# A nanobody on the helical face of a bacterial toxin

The starting design is a nanobody lying across a largely helical face of a toxin from Alphaproteobacteria.

Target sequence: MKSIKYARQANADLEDITDYTARTWGAQQAKKYIREIRAQVASIANGDAVYQPLQVARSGMFKCRVNRHLVIFEQTNDEIRIIRILHEAMDVPRQITS

Starting nanobody: QVQLQESGGGLVQAGGSLRLSCAASGSIDIILEEDWDRQAPGKQRELVATIFGNGKTVYADSVKGRFTISRDNAKNTVYLQMNSLKPEDTAVYYCNAFTEGPGNKLYDYWGQGTQVTVSS

Here is the predicted structure of the unmutated complex.
């Protein structure tokens, strides 16, 4: 079991997802979707999620899918650090390396 | 482990205002989001407003521009300022907190509800 930390940009990603979802599908759907993302992050921290290595210039990063988004994170023995939460259609390597 | 107590409900004339309060007590949980929901007789419970840990707010279309959710961290209290009230706002209003507890476990806590009645 690991502690969870959200990077500043990951929090900004959640804000953007909340805004877009609420404007597009309403406040109830935004609430539901954000809770789904947080549940997947908890599953990563507890070792209950399936995830894959992220192939970028910096090693030690992983990706885990939740619905239409990818949770991009690093981990140590004691902590996961959520780096970004990106829409599946985004160019993940460019979003991370830029 | 988290206990929520609503207050501020009552009877008000259409066009009036009320401020609901939701005080949180107990618990070492991290609060992720807090909501106000409402349920009118014979209807499903619906989300009215959400405030996230980062301060971002989201509103149902039916209350946008009339209601404001806010949080006072020093008092551990969430408010719902309800202006320009309409008879269709009549409902039991519930406070809800979504939290992360020990072991990364997620919890939903609900208050007992407070009645808001808007007369025409």
């Amino acid at each position: 079991m690991k502690s969870i930390k959200y990077a500043r940009q990951a929090n900004a990603d959640l804000e953007d997802i909340t805004d877009y979802t609420a404007r597009t599908w309403g406040a109830q759907q935004a609430k539901k979707y954000i809770r789904e993302i947080r549940a997947q992050v908890a599953s990563i921290a507890n070792g209950d999620a399936v995830y894959q290595p992220l192939q970028v210039a910096r090693s030690g990063m992983f990706k885990c899918r939740v619905n239409r988004h990818l949770v991009i994170f690093e981990q140590t023995n004691d902590e996961i650090r959520i780096i970004r939460i990106l829409h599946e259609a985004m160019d993940v390597p460019r979003q991370i390396t830029s | 482990q988290v206990q929520l107590q609503e207050s501020g409900g009552g009877l008000v004339q259409a066009g009036g205002s009320l401020r609901l309060s939701c005080a949180a007590s107990g618990s070492i949980d991290i609060i992720l989001e807090e909501d106000w929901d409402r349920q009118a007789p014979g209807k499903q419970r619906e989300l009215v407003a959400t405030i996230f840990g980062n301060g971002k707010t989201v509103y149902a279309d039916s209350v946008k521009g009339r209601f404001t959710i806010s949080r006072d961290n020093a008092k551990n209290t969430v408010y719902l300022q309800m202006n320009s009230l309409k008879p269709e706002d009549t409902a039991v209003y519930y406070c809800n907190a979504f939290t992360e507890g020990p072991g990364n476990k997620l919890y939903d806590y609900w208050g007992q509800g407070t009645q808001v009645t808007v007369s025409s």

Numbering runs sequentially along each chain, without an antibody scheme, and all mutations are in the binder. Every structure and binding outcome here is a computer prediction, not a measurement.

The binder's acidic E33, D35, D37 and D108 form salt bridges within a basic patch made of target K31, R35 and R38. L32 in CDR1 and F98 in CDR3 both rest against that R38. CDR2 lies along target E15 and T18, while framework L47 covers target A27, Q28 and K31. The tip of CDR3 reaches the toxin's N-terminus and its N46. This design is the current lead at the outset, and each candidate is built on, and compared with, the lead of the moment.

## CDR1 and CDR3 around the toxin's R38

For the E33D, N104G and L106A candidate, the interface is predicted to bind far worse. No reliable pose emerges, so the new contacts are unknown. All three side chains shrink: E33 had paired with target R38, N104 had hydrogen-bonded to target N46 and the K2 backbone, and L106 had covered target A39. Lost reach is a plausible cause, though no single mutation can be blamed.

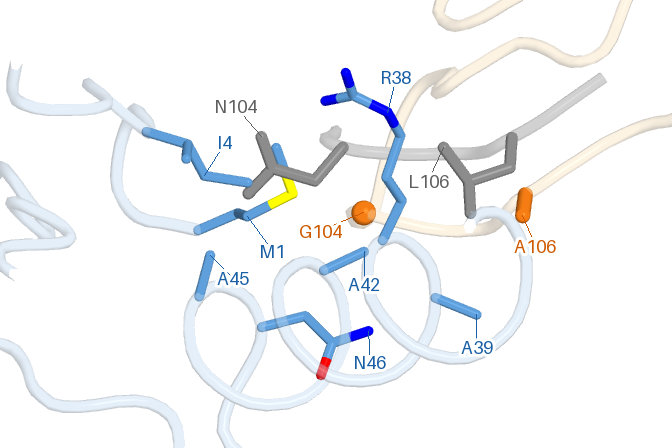
N104G and L106A near target M1, I4, A39 and N46, with old side chains gray, new ones orange and target residues blue. These views use one predicted model apiece and draw its polar contacts as dashes; only those that persist from model to model count as bonds in the text.

With L32V, the binder's predicted hold loosens sharply. Valine still touches target R38, but binder E33 and F98 stop packing against that arginine, and E33 gains a salt bridge to target R35. Valine is shorter than leucine and branches nearer the backbone, so it may fit poorly enough to disturb its neighbours.

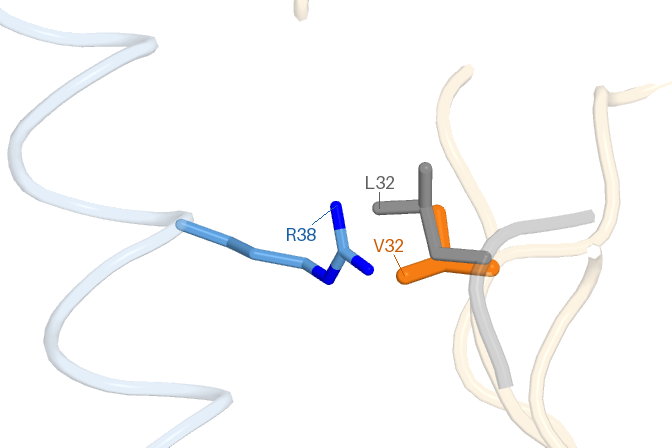
L32V beside target R38.

Under F98W, G103Y and L106Q together, the modelled interaction is undermined. W98 keeps target R35 but misses R38, which binder E33 also stops packing against. Y103 reaches target M1, and Q106 lies against target R38, hydrogen-bonding to the backbone there and at A39. These additions apparently fail to repay what is given up.

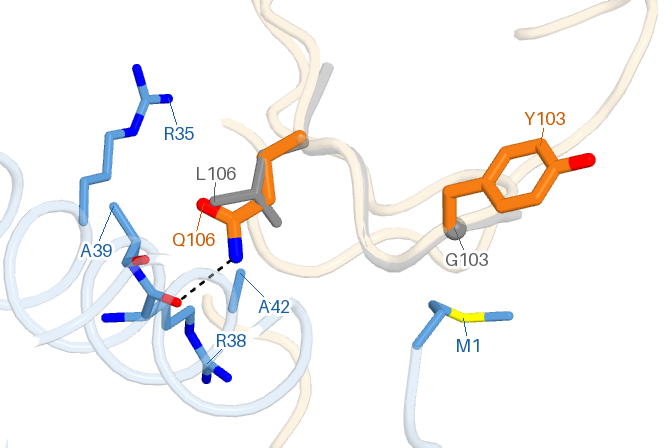
L106Q and G103Y with target M1, R35, R38 and A39.

When it comes to L32N, F98M and L106Q, predicted binding gets worse. N32 and Q106 both meet target R38, and Q106 again bonds to its backbone. M98, however, retains only target R35, and binder L47 loses its backbone hydrogen bond to target Q28. Phenylalanine's flat ring may suit the two arginines better than a flexible methionine, but the shared L106Q is also a suspect.

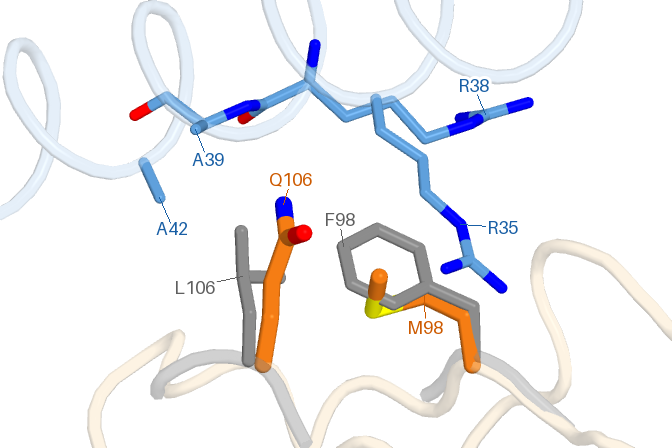
L106Q and F98M with target R35, R38, A39 and A42.

## The N-terminal edge and the CDR2 flank

G103R appears, in the model, to have no effect on binding. Arginine settles against target M1, while the backbone hydrogen bond from glycine to target N46 drops out. Either the exchange is even or neither contact matters much, and the current lead stays.

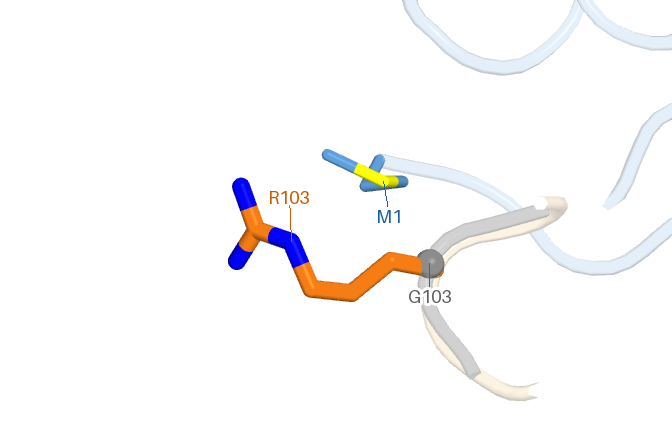
G103R beside target M1.

The verdict on V58I is a prediction of neutrality for binding. Isoleucine rests on target T18 just as valine does. Its extra carbon finds no new partner, and the mutation is not kept.

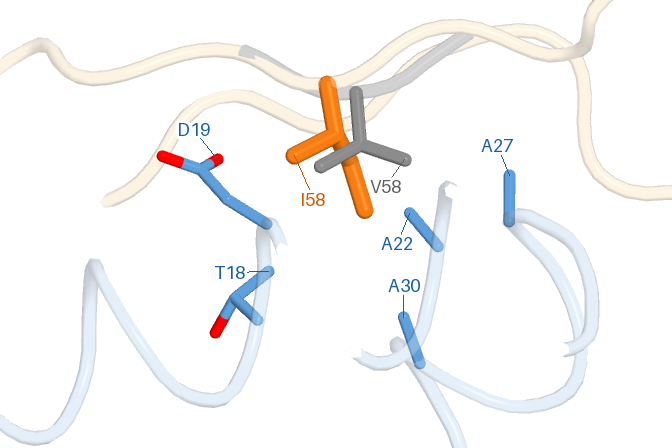
V58I with target T18, D19, A22 and A27.

For the E100L candidate, the interface is expected to bind better. Glutamate only grazes target I4, a strand residue near the N-terminus, whereas leucine packs against it. A charged group is a poor neighbour for isoleucine, and a hydrocarbon side chain probably helps by shielding that surface from water. This candidate becomes the current lead.

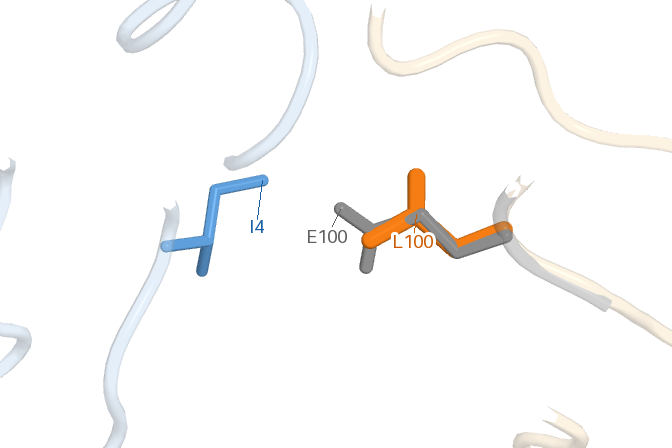
E100L beside target I4.

With G103R added to this lead, the computed hold is unchanged. Arginine again lies on target M1, and this time the backbone hydrogen bond to target N46 survives. The added contact seems to be worth little, and glycine stays.

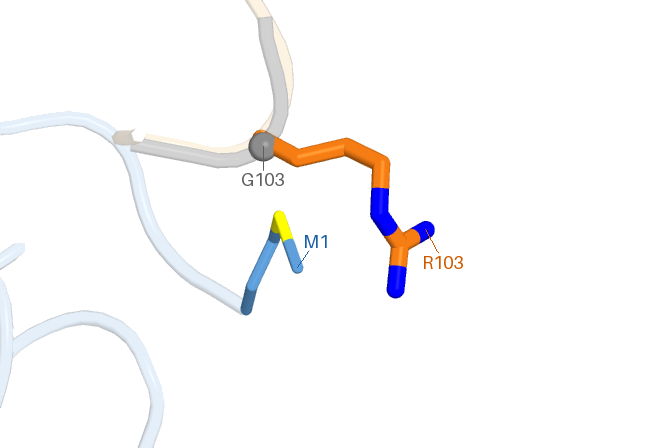
G103R next to target M1.

With K56R and G103L combined, the predicted interaction is badly undermined. R56 stays against target E15 but lacks the salt bridge that lysine makes to target D19 in the current lead. L103 gives up the backbone hydrogen bond and only brushes target N46. Since G103R once shed that bond without cost, suspicion leans toward K56R: keeping a charge need not keep its geometry. Neither mutation is tested alone, however.

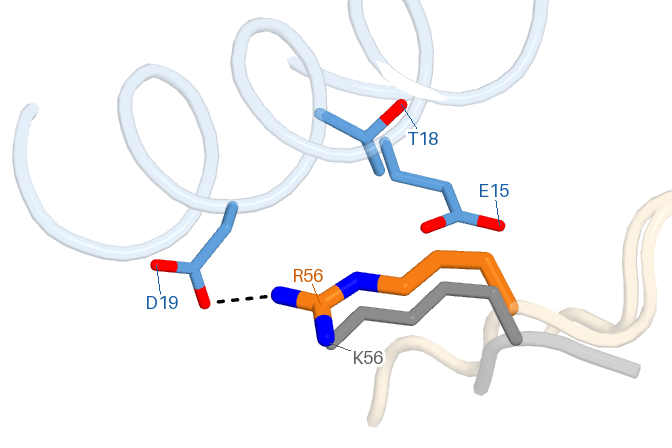
K56R with target E15, T18 and D19.

As for N54Y, P102S and D108S, modelled binding gets better. N54 contacts only target E15, while the larger tyrosine spreads over target L14 and E15 and hydrogen-bonds to T18. Binder K56 now also packs along target T18 and D19. Position 102 has no lasting contact either way. S108 gives up the salt bridge to target R35, and binder E33 gains one there while ceasing to pack on R38.

Tyrosine's ring and hydroxyl suit this mixed nonpolar and polar surface, making it the likeliest contributor, though it is not isolated. All three mutations enter the current lead.

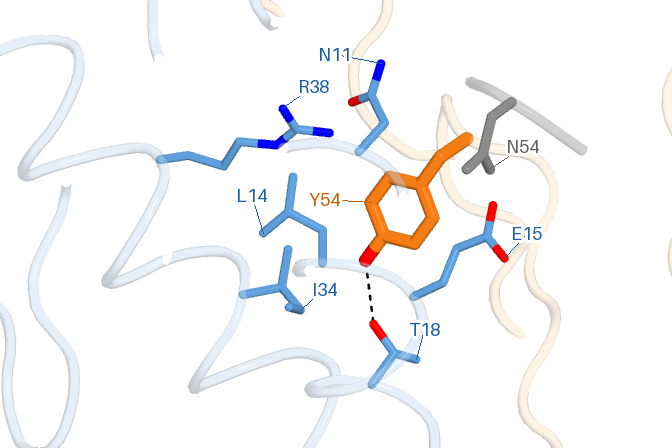
N54Y with target N11, L14, E15 and T18.

The combination of Y54N, V58I and G103Y appears to impair binding in the model. N54 falls back to a hydrogen bond with target E15, and binder K56 shifts its packing from target T18 and D19 to E15. V58, which in this lead rests on target A22 and A27, becomes an isoleucine on T18. Y103 adds target M1. The loss is consistent with Y54 being useful, although its companions could share the blame.

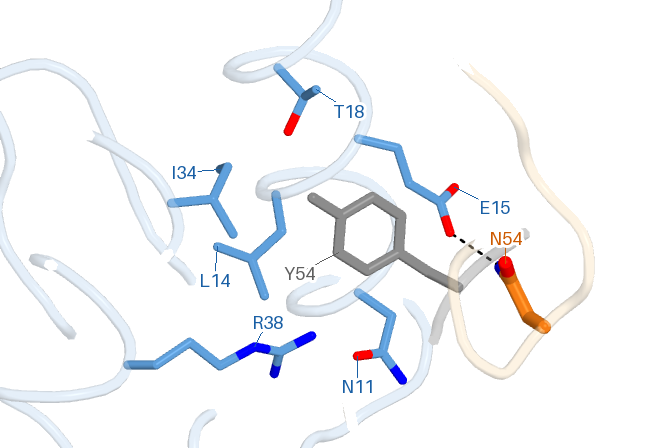
Y54N with target L14, E15, T18 and I34.

## Across the helices and the basic patch

The verdict on L32G, F52M and G103P is that they are predicted to destabilize binding severely. Glycine leaves target R38 without its partner at position 32. F52 spans target T18 and I34, but methionine keeps only I34, and binder V58 slips off target A22. P103 touches target M1 and keeps the backbone bond to N46. Thinner packing across the helices is a reasonable explanation.

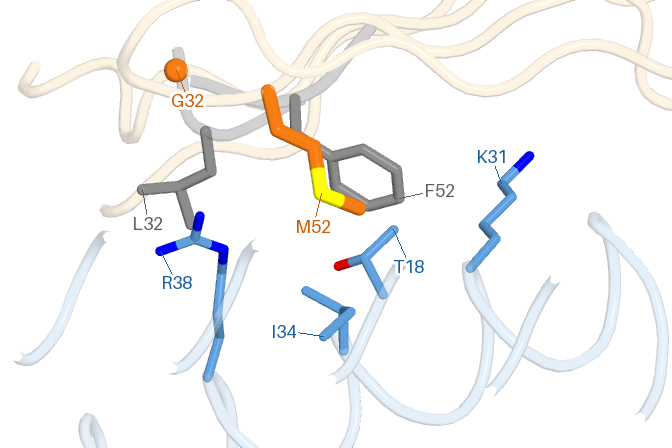
F52M and L32G with target T18, K31, I34 and R38.

For the L32W and Y54L candidate, the interface is computed to bind worse. W32 retains target R38 and extends to target Y6, while binder E33 regains packing on R38 and loses its bridge to R35. L54 touches target N11 and E15, but misses L14 and has no hydroxyl to offer T18. Extra bulk at position 32 may be unhelpful in itself, or may simply fail to offset the lost tyrosine.

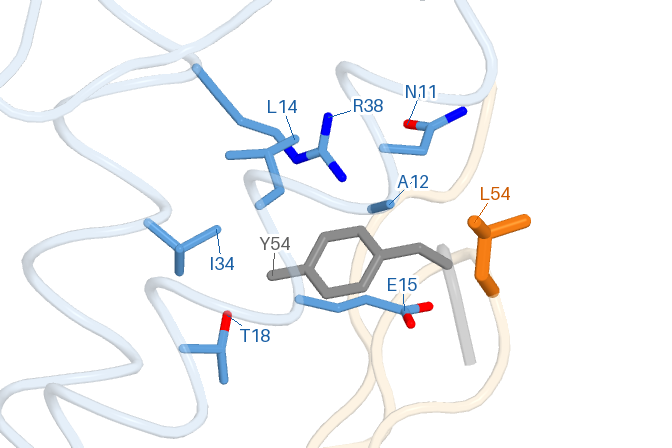
Y54L with target N11, L14, E15 and T18.

With I30L, Y54N and F98W, the expected hold loosens drastically. The model finds no dependable placement for this candidate. I30 has no lasting target contact, but Y54 covers target L14 and E15, and F98 lies on target R35 and R38. Y54N and F98W have each featured in a poorer candidate already, so their costs may compound here.

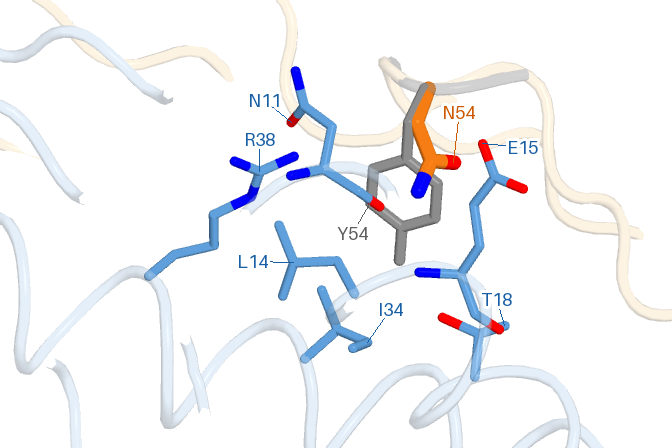
Y54N, overlaid on the earlier design's pose, with target L14, E15 and T18.

Because of E33Y, the predicted interaction is severely undermined. In the current lead, glutamate forms salt bridges with target R35 and R38, and with tyrosine no convincing pose is found. An aromatic ring can stack on arginine but cannot balance its charge, and it needs more room. Lost charge, added bulk or both could be responsible.

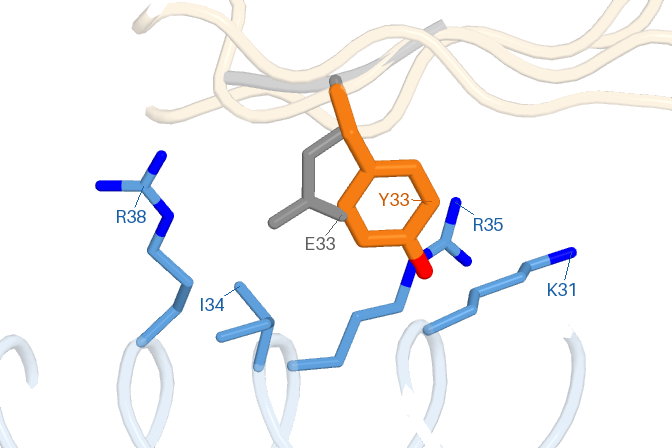
E33Y, overlaid on the earlier design's pose, with target K31, I34, R35 and R38.

When it comes to D35N, computed binding gets much worse. Binder D35 lies against target K31 and pairs with both K31 and R35, while the mutant yields no trustworthy pose. Asparagine has nearly the same size and shape as aspartate, so this comparison points strongly to the negative charge as the feature that matters.

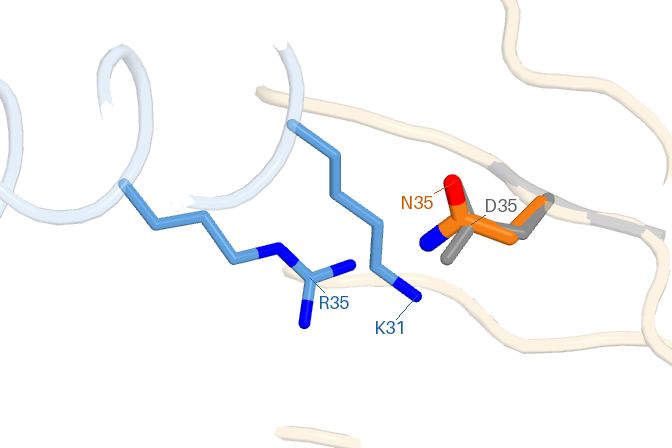
D35N, overlaid on the earlier design's pose, with target K31 and R35.

## The CDR3 tip and CDR2 beside R38

G103R, tried on the lead that carries Y54, appears to leave predicted binding unaffected. Arginine touches target M1, the backbone bond to target N46 persists, and binder F52 picks up target K31. These additions bring no evident benefit, and the mutation is left out.

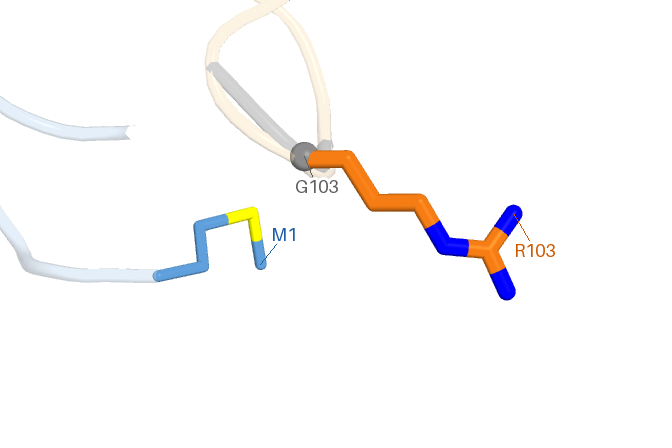
G103R against target M1.

The verdict on G53D with K105I is that the pair is predicted to stabilize binding. Glycine has no lasting target contact, whereas D53 forms a salt bridge with target R38. Position 105 stays clear of the toxin in both forms, and binder L106 loses a contact with target A42. The new acid is the more obvious explanation, although removing a lysine could also help against a basic surface. Both mutations pass into the current lead.

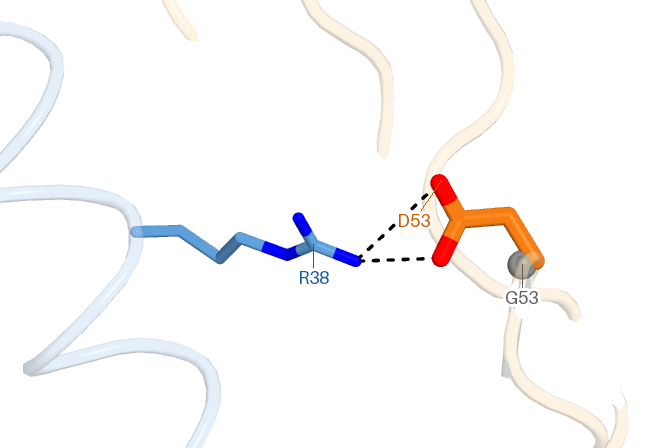
G53D beside target R38.

For the L32G and Y54D candidate, the interface is predicted to bind far worse. No credible pose remains to inspect. The mutations remove leucine from target R38 and tyrosine from target N11, L14, E15 and T18. Aspartate would also bring negative charge close to target E15, so repulsion may add to the lost packing.

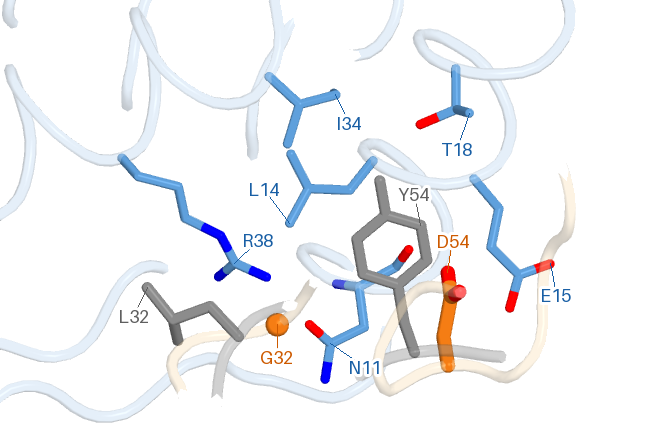
Y54D and L32G, overlaid on the earlier design's pose, with target L14, E15, T18 and R38.

## The assembled interface

The best design overall carries G53D, N54Y, E100L, P102S, K105I and D108S. It is predicted to bind far better than the starting nanobody, and its interface is modelled with confidence.

Final nanobody: QVQLQESGGGLVQAGGSLRLSCAASGSIDIILEEDWDRQAPGKQRELVATIFDYGKTVYADSVKGRFTISRDNAKNTVYLQMNSLKPEDTAVYYCNAFTLGSGNILYSYWGQGTQVTVSS

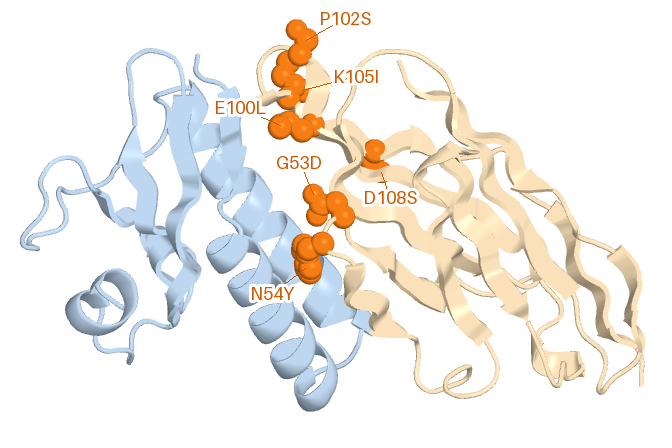
The whole final complex, with the target pale blue, the binder pale orange and side chains that differ from the start as orange spheres.

At the toxin's basic patch, the predictions favor well-placed acids on the binder: D35 facing target K31 and R35, E33 facing R35, and probably D53 facing R38. Replacing either of the first two with an uncharged residue is costly, even with a near match in shape. Not every acid is needed, since D108 is lost in an improved candidate. The same arginines also take nonpolar cover, from binder L32 on R38 and F98 on both. Even valine serves poorly at 32, and every candidate altering F98 fares worse, though always with other mutations present.

Along the neighbouring helix, the predictions favor aromatic side chains: binder Y54 over target L14 and E15 with a hydrogen bond to T18, and binder F52 spanning target T18 and I34. Lysine at binder position 56 pairs with target D19 and is best retained. These preferences rest on combined mutations and are less certain, as is the caution against small or acidic residues at 54.

At the N-terminal edge, the predictions favor a hydrophobic residue such as leucine at binder position 100, against target I4. Binder N104 and L106 keep their contacts with target N46 and A39, and no candidate replacing them improves. Arginine at binder position 103 and isoleucine at 58 offer no predicted gain on their own, so extra size is best spent where it matches the chemistry of the target surface.